# Mutating a nanobody against a SpoIIAA-like protein

Our target is a SpoIIAA-like protein from Comamonadaceae: MGFQVDINRFVDYMEVVVSGPSDIKSFVDLVHDIEEDSLSWADRKVLVDLRHVAGQLDATEQVFLGELVAQQLPHLEKVASVVPAEQITRNSEAAARTHGMQLRVFVSHDEAVSWLREGAAA

We start from this nanobody, numbered sequentially along its chain: QVQLVESGGGLVQAGGSLRLSCAASGSITNIRGRGWYRQAPGKQRELVAAITGGGIILYADSVKGRFTLSRDNAKNTVYLQMNSLKPEDTAVYYCNVLGRRDYWGQGTQVTVSS

The predicted pose of the binder on its target:
Amino acid sequence: MGFQVDINRFVDYMEVVVSGPSDIKSFVDLVHDIEEDSLSWADRKVLVDLRHVAGQLDATEQVFLGELVAQQLPHLEKVASVVPAEQITRNSEAAARTHGMQLRVFVSHDEAVSWLREGAAA
Amino acid sequence: QVQLVESGGGLVQAGGSLRLSCAASGSITNIRGRGWYRQAPGKQRELVAAITGGGIILYADSVKGRFTLSRDNAKNTVYLQMNSLKPEDTAVYYCNVLGRRDYWGQGTQVTVSS
């Protein structure tokens, strides 16, 4: 149990690549790890690549996670998640938005990066 | 700094009940979530029940319908009412501030005899 996590720094966003079995405890731990690590990151834009996570949280868990992200990561400007196309839902995105967090879920890494860069001068 | 104090553990026979408390004190006048985790001997710590700052409650499947999480914001305290206890609920129960691995209480032992 637990995620394998690789962190890659790009010029204007951080990428967090995640693999392993999906469960809510692993996601709660991931949110903590991002909160702790991102205090030292220069960038407040984060891409979380979930395409290699096995399985999917249920709808209640997704709502819980979205609210958790909004409340634990308010210092981040934008968070993009990338998931397999068959897993795309809007539950965590909607829950985070209700609490003022810019969280969006994508099936395309390129679209996620483009969204993270919207509004940036460079 | 945040201090978390768990209480209410003990020995109980199967089918019995216990109520755990987690009181928070210190510099956080805290709207952040709290979670109850448990760790049985030889097992990894697992999430049992959690409440977000906004009040969304999640339970592990193994405790749904038997455990009830509640909170008293005026006292900065969350409670875990544990009913219909089973021997497999035997563990040390820990409270934490959700998403913060460094903010744990000391743990309270729950032992359920058959």

Every structure and binding effect described here is computed, not measured.

## G99P

We begin in CDR3 with G99P, and the candidate comes out far ahead of the starting design in the prediction. The glycine only grazes the target's H32 and E35, whereas proline settles against target residues V28, V31, H32 and Q72. Elsewhere, the binder's framework Y37 gains contact with target K25, and its L98 leaves target L68.

Proline probably helps in two ways: its ring covers a partly nonpolar helical surface, and it restrains a loop that glycine leaves flexible. This candidate becomes the current lead.

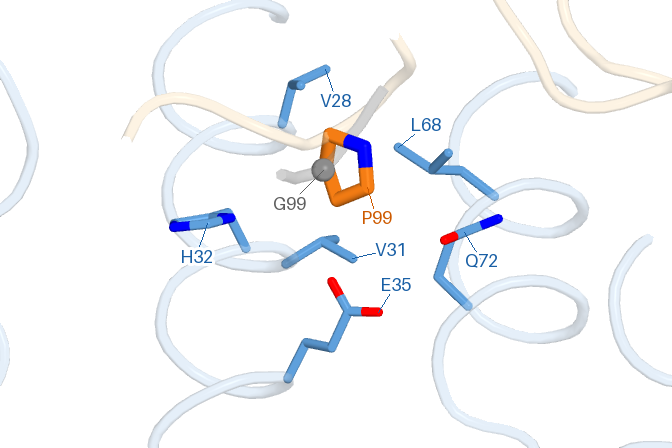
G99P, with the old residue in gray, the new one in orange, and target residues V28, V31, H32, E35, L68 and Q72 in blue. These views use one predicted model apiece and draw its polar contacts as dashes; the text follows the consensus of the predictions, so the two can differ.

## G53L

Over in CDR2, G53L ranks worse than the current lead. Glycine here just brushes the target's E67 and Q71. Leucine rests against Q71, and the binder's R32 forms a salt bridge with target E35. Those added contacts don't explain the setback. Perhaps the loop prefers a backbone shape that comes easily to glycine, which we keep.

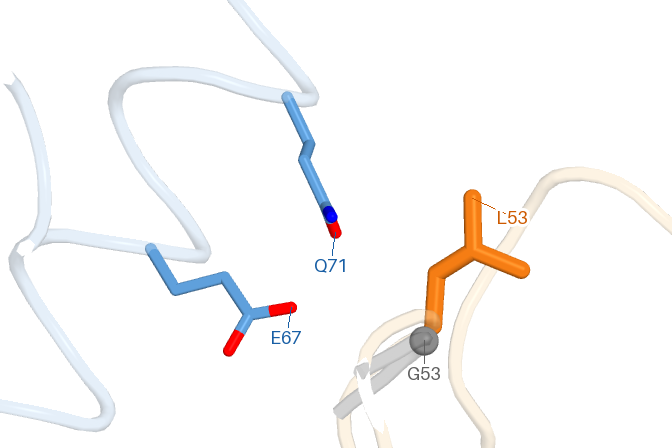
G53L beside target residues E67 and Q71.

## D102Y

Back in CDR3, D102Y greatly reduces predicted binding. The aspartate lies against the target's H32 and close to its E36, another negative charge, so you might expect a neutral replacement to help. Yet the tyrosine candidate cannot be placed on the target with any confidence. The aspartate may contribute more, through the histidine or the shape of its loop, than the repulsion costs. It stays.

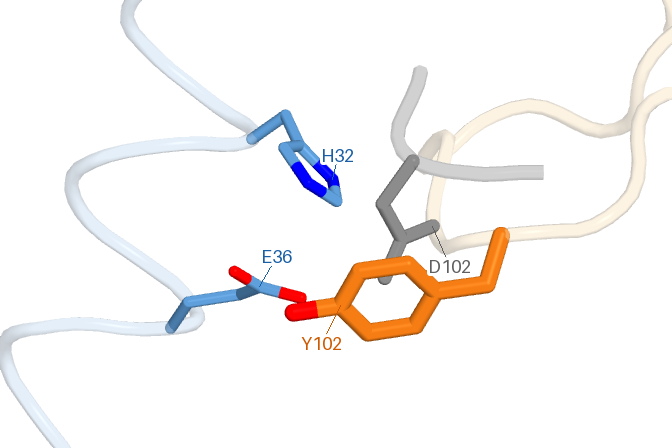
D102Y laid onto the earlier design's pose, near target H32 and E36.

## L98F

With L98F, also in CDR3, predicted affinity falls sharply. In the current lead, this leucine makes a hydrophobic contact with the target's F64. Two aromatic rings can pair well, but this candidate has no reliable bound structure to inspect. A plausible reading is that the larger, flatter side chain fits the space poorly. We keep leucine.

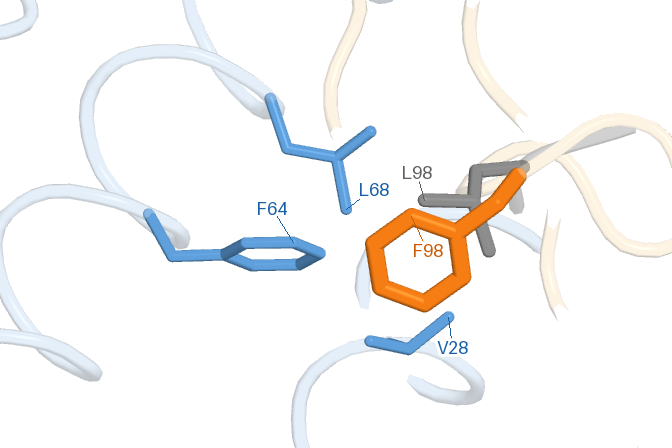
L98F superimposed on the earlier design's pose, with target V28, F64 and L68.

## R101N

Now take R101N, further along CDR3: predicted binding is essentially unchanged. Arginine lies along the target's D29 and H32 and forms salt bridges with its D29 and D33. Asparagine gives up those bridges, but still sits against D29 and H32 and hydrogen-bonds to both. A neutral polar group can apparently stand in for the charge. With no clear gain, the current lead retains arginine.

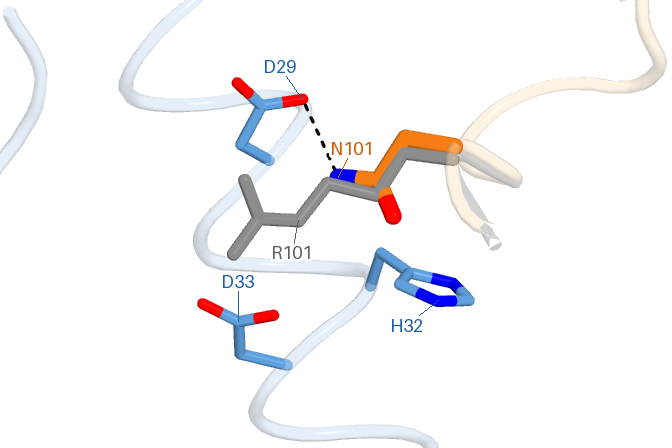
R101N alongside target residues D29, H32 and D33.

## P99S

Putting serine in place of the CDR3 proline, P99S, leaves the candidate far behind in the prediction. Serine still meets the target's H32 and Q72 and adds a backbone hydrogen bond to H32, but it loses target V28 and V31. The binder's L58 also parts from target T60.

There are gains elsewhere: binder R32 forms a salt bridge with target E35, binder G53 makes a backbone hydrogen bond to target Q71, and binder L98 reaches target L68. They seem unable to make up for proline's nonpolar contact and rigidity, so proline stays.

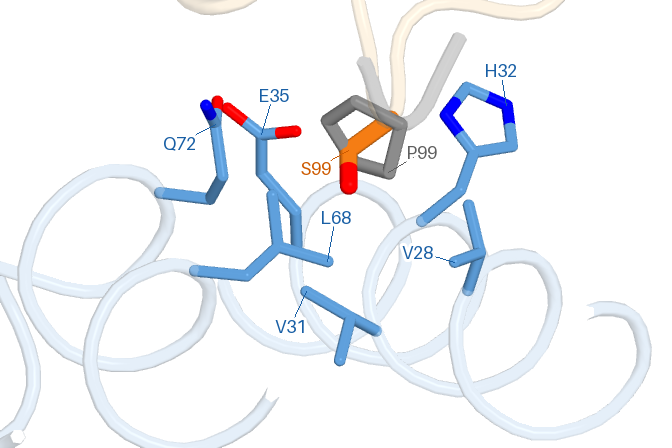
P99S among target residues V28, V31, H32, E35, L68 and Q72.

## A50L

At the start of CDR2, A50L ranks far worse. Alanine's methyl group touches the target's F64, and leucine would offer that ring more hydrophobic surface. However, no dependable binding arrangement emerges for this candidate. The likely problem is a lack of room, and the current lead keeps its alanine.

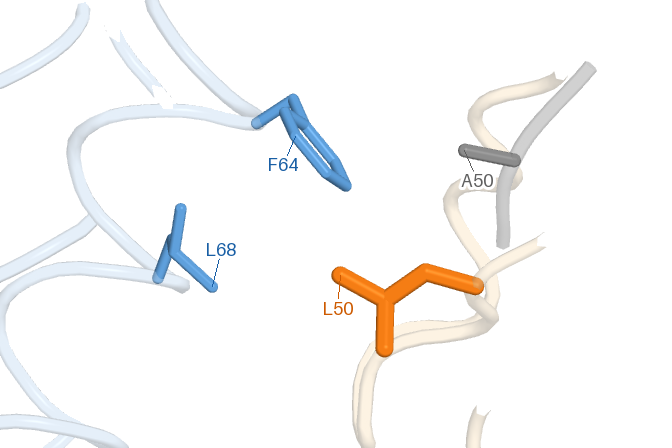
A50L next to target residues F64 and L68.

## P99I

What about a hydrophobic replacement for the CDR3 proline? With P99I, predicted affinity falls a long way. Proline fits against the target's V28, V31, H32 and Q72, and isoleucine ought to suit the valines chemically, but this candidate's placement is too uncertain to assign contacts. That suggests nonpolar character is not enough without proline's compact shape or constrained backbone. We leave the current lead as it is.

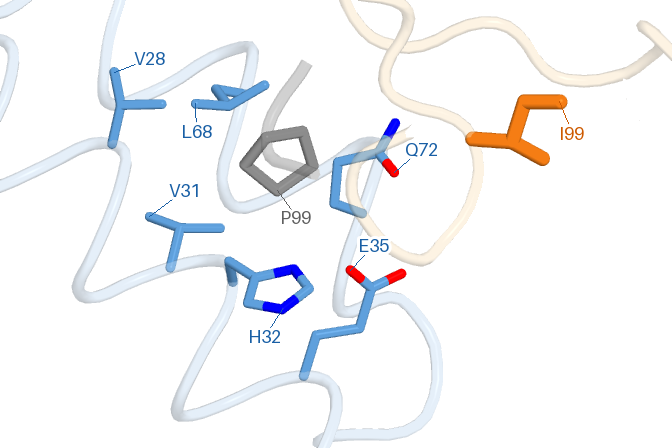
P99I laid onto the earlier design's pose, with target residues including V28, V31, H32 and Q72.

## T52S

T52S removes a methyl group from CDR2, and predicted binding is improved. Threonine presses on the target's F64 and E67 and hydrogen-bonds to E67. Serine preserves both the F64 contact and the hydrogen bond, while no longer pressing on the glutamate.

The smaller side chain may let that bond form with less crowding, although the contacts alone don't establish this. The current lead now carries G99P/T52S.

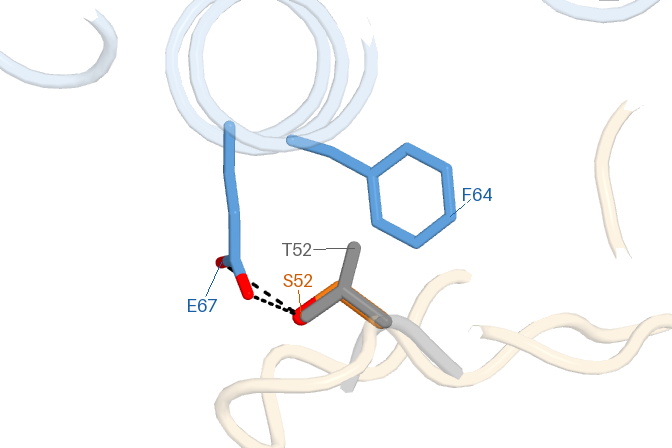
T52S with target residues F64 and E67.

## L98S

Against this updated lead, the CDR3 mutation L98S ranks far worse. It replaces the leucine that leans on target F64 with a small polar group, and the prediction yields no trustworthy complex. Recall that phenylalanine also does badly here. Together, the two candidates suggest a need for both hydrophobicity and something like leucine's shape, so leucine remains.

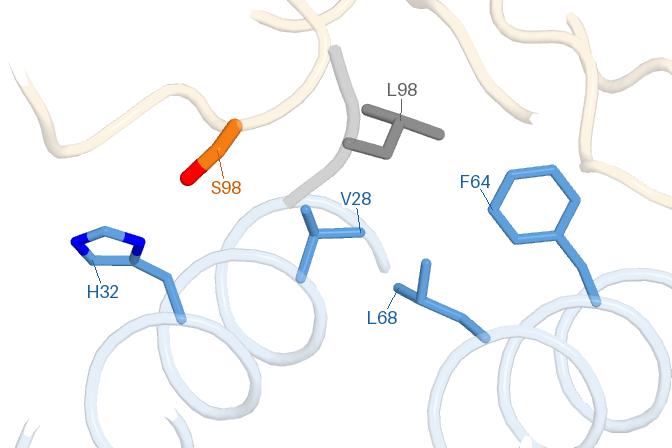
L98S overlaid on the earlier design's pose, near target V28, H32, F64 and L68.

## D102G

D102G strips a side chain from CDR3, and the candidate comes out well behind in the prediction. The charge near target E36 goes, but so does the side chain that sits by target H32, and we get no convincing bound structure. Since neither tyrosine nor glycine can replace it, the aspartate seems to have a specific role in contact or loop shape. We retain it.

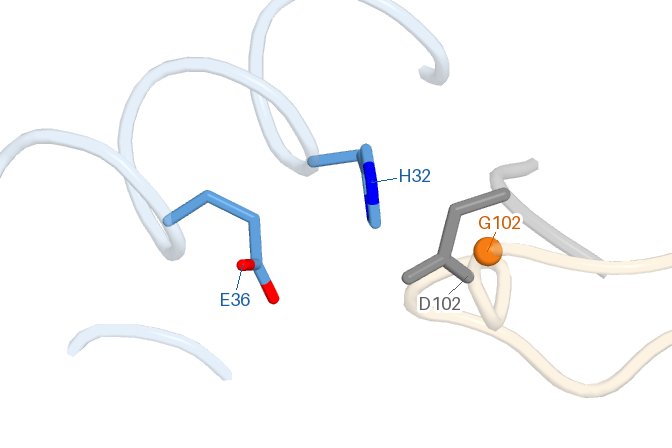
D102G placed on the earlier design's pose, beside target H32 and E36.

## G33A

Turning to CDR1, G33A ranks about level with the current lead. The binder's glycine has no consistent contact with the target, and alanine only just reaches target F64 and L68. There appears to be room for a methyl group, but too little contact for it to matter. This mutation is not carried forward.

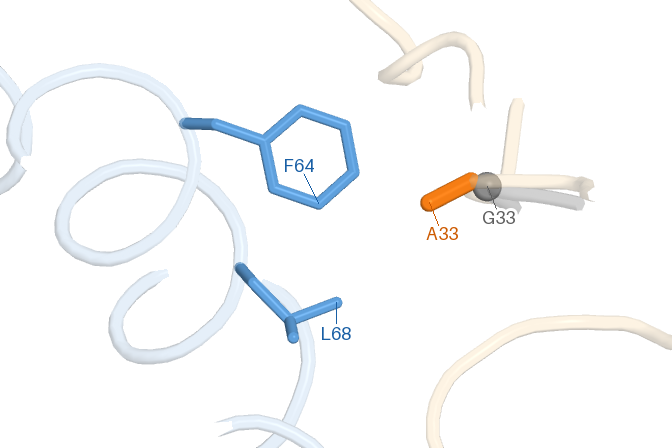
G33A near target residues F64 and L68.

## P99S with T52S present

Here P99S is made on the lead that carries T52S, and predicted binding is again greatly reduced. In place of proline's fit against target V28, V31, H32 and Q72, serine merely skims target E35 and Q72.

The changes extend beyond the mutated residue. Binder R101 loses its packing and salt bridge with target D29, and binder L58 loses target T60, although binder L98 gains a backbone hydrogen bond to target Q72. This fits the idea that proline helps position the rest of CDR3, and we keep it.

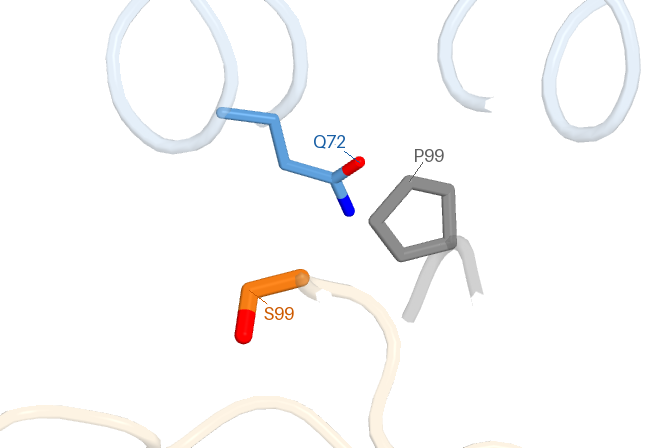
P99S with the old binder laid onto the new pose, showing target Q72.

## R101G

Predicted affinity falls steeply with R101G. The CDR3 arginine's contacts with target D29, H32 and D33 disappear, and glycine makes no lasting contact of its own. Binder P99 also loses target V28, and binder D102 loses target H32, which the binder's R100 now touches.

Compare this with asparagine, which is tolerated. The position seems to need a side chain that engages this polar patch, charged or not, and glycine may also loosen the loop. Arginine stays.

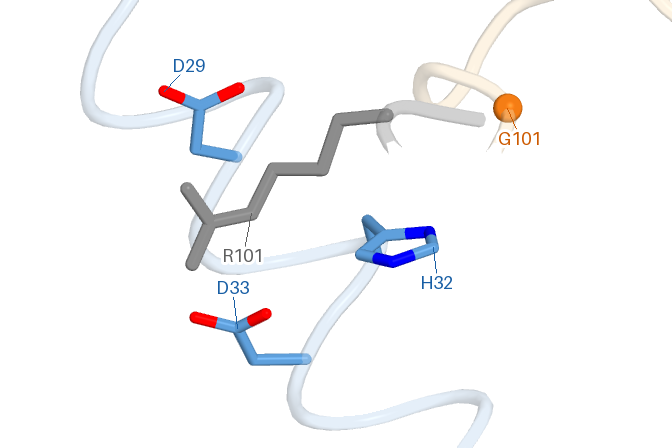
R101G with target residues D29, H32 and D33.

## S52R

In CDR2, S52R puts the candidate far behind in the prediction. Serine touches target F64 and hydrogen-bonds to target E67. Arginine could in principle pair with that glutamate, but the candidate finds no well-defined position on the target. With serine also ranking above threonine, the simplest inference is that space here is tight. We keep serine.

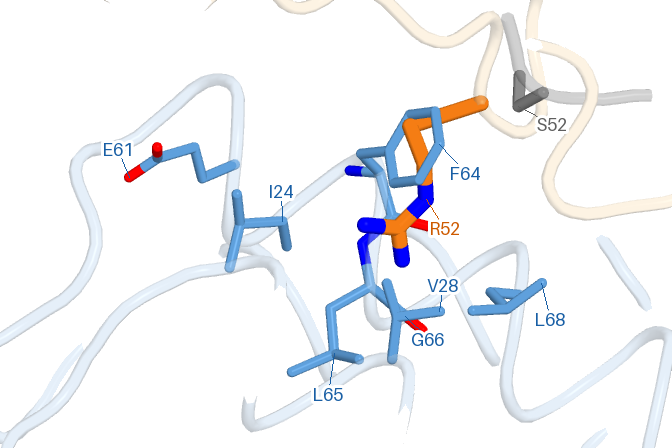
S52R laid onto the earlier design's pose, with target residues including I24, V28, E61, F64 and L68.

## P99L

The CDR3 mutation P99L ranks far worse than the current lead. It removes the ring that meets target V28, V31, H32 and Q72, and the modelled complex is too uncertain to tell us what leucine does instead. As with isoleucine, extra hydrophobic bulk seems a poor substitute for proline's geometry. The mutation is dropped.

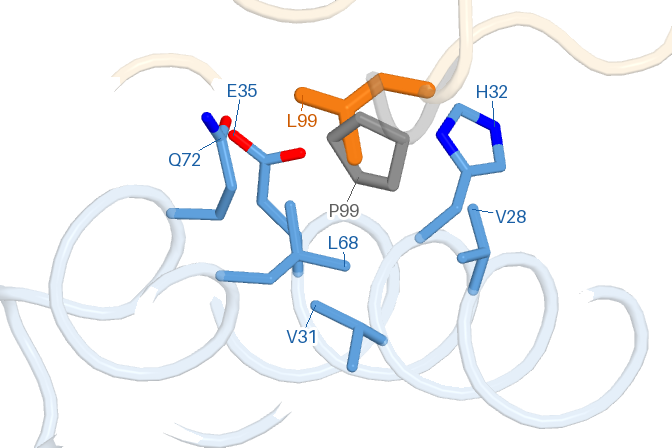
P99L among target residues V28, V31, H32, E35, L68 and Q72.

## G99P/T52S

The best design overall is G99P/T52S. It ranks far better than the starting nanobody, and its interface is predicted with confidence.

Here is its sequence: QVQLVESGGGLVQAGGSLRLSCAASGSITNIRGRGWYRQAPGKQRELVAAISGGGIILYADSVKGRFTLSRDNAKNTVYLQMNSLKPEDTAVYYCNVLPRRDYWGQGTQVTVSS

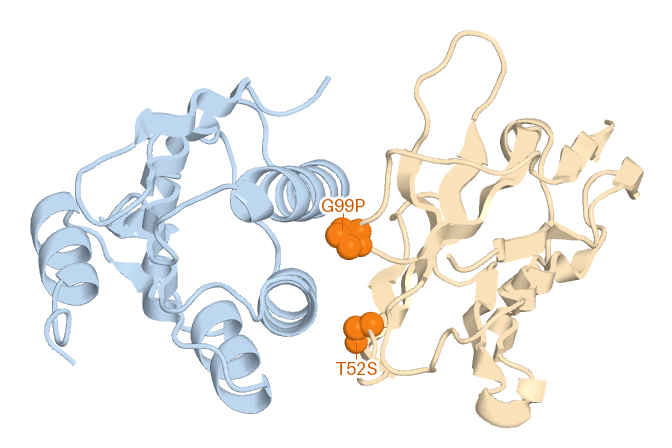
The whole G99P/T52S complex, with the target in pale blue, the binder in pale orange and the mutated side chains as orange spheres.

So what does this target want from a binder? In CDR3, the predictions favor proline at 99, against the target's helical residues V28, V31, H32 and Q72. They favor leucine at 98 beside target F64, and a polar side chain at 101, arginine or asparagine, that reaches target D29 and H32. At 102 they prefer aspartate, despite the nearby target E36.

In CDR2, the predictions favor small residues around target F64: alanine at 50, and serine at 52 with its hydrogen bond to target E67. Glycine is preferred to leucine at 53. The binder's I56 and L58 add hydrophobic contact around target F64, and its G54 makes a backbone hydrogen bond to target E67. From the framework, Y37 and L47 lie against target K25, and Q44 hydrogen-bonds to the backbone of target M1. None of our candidates mutates these supporting residues, so their preferences remain open.

The predictions argue against bulky residues at binder positions 50, 52 and 53, against replacing the leucine at 98 or the proline at 99, and against stripping the side chains from 101 or 102. On this surface, they favor a compact fit and an apparently well-restrained CDR3 over added bulk.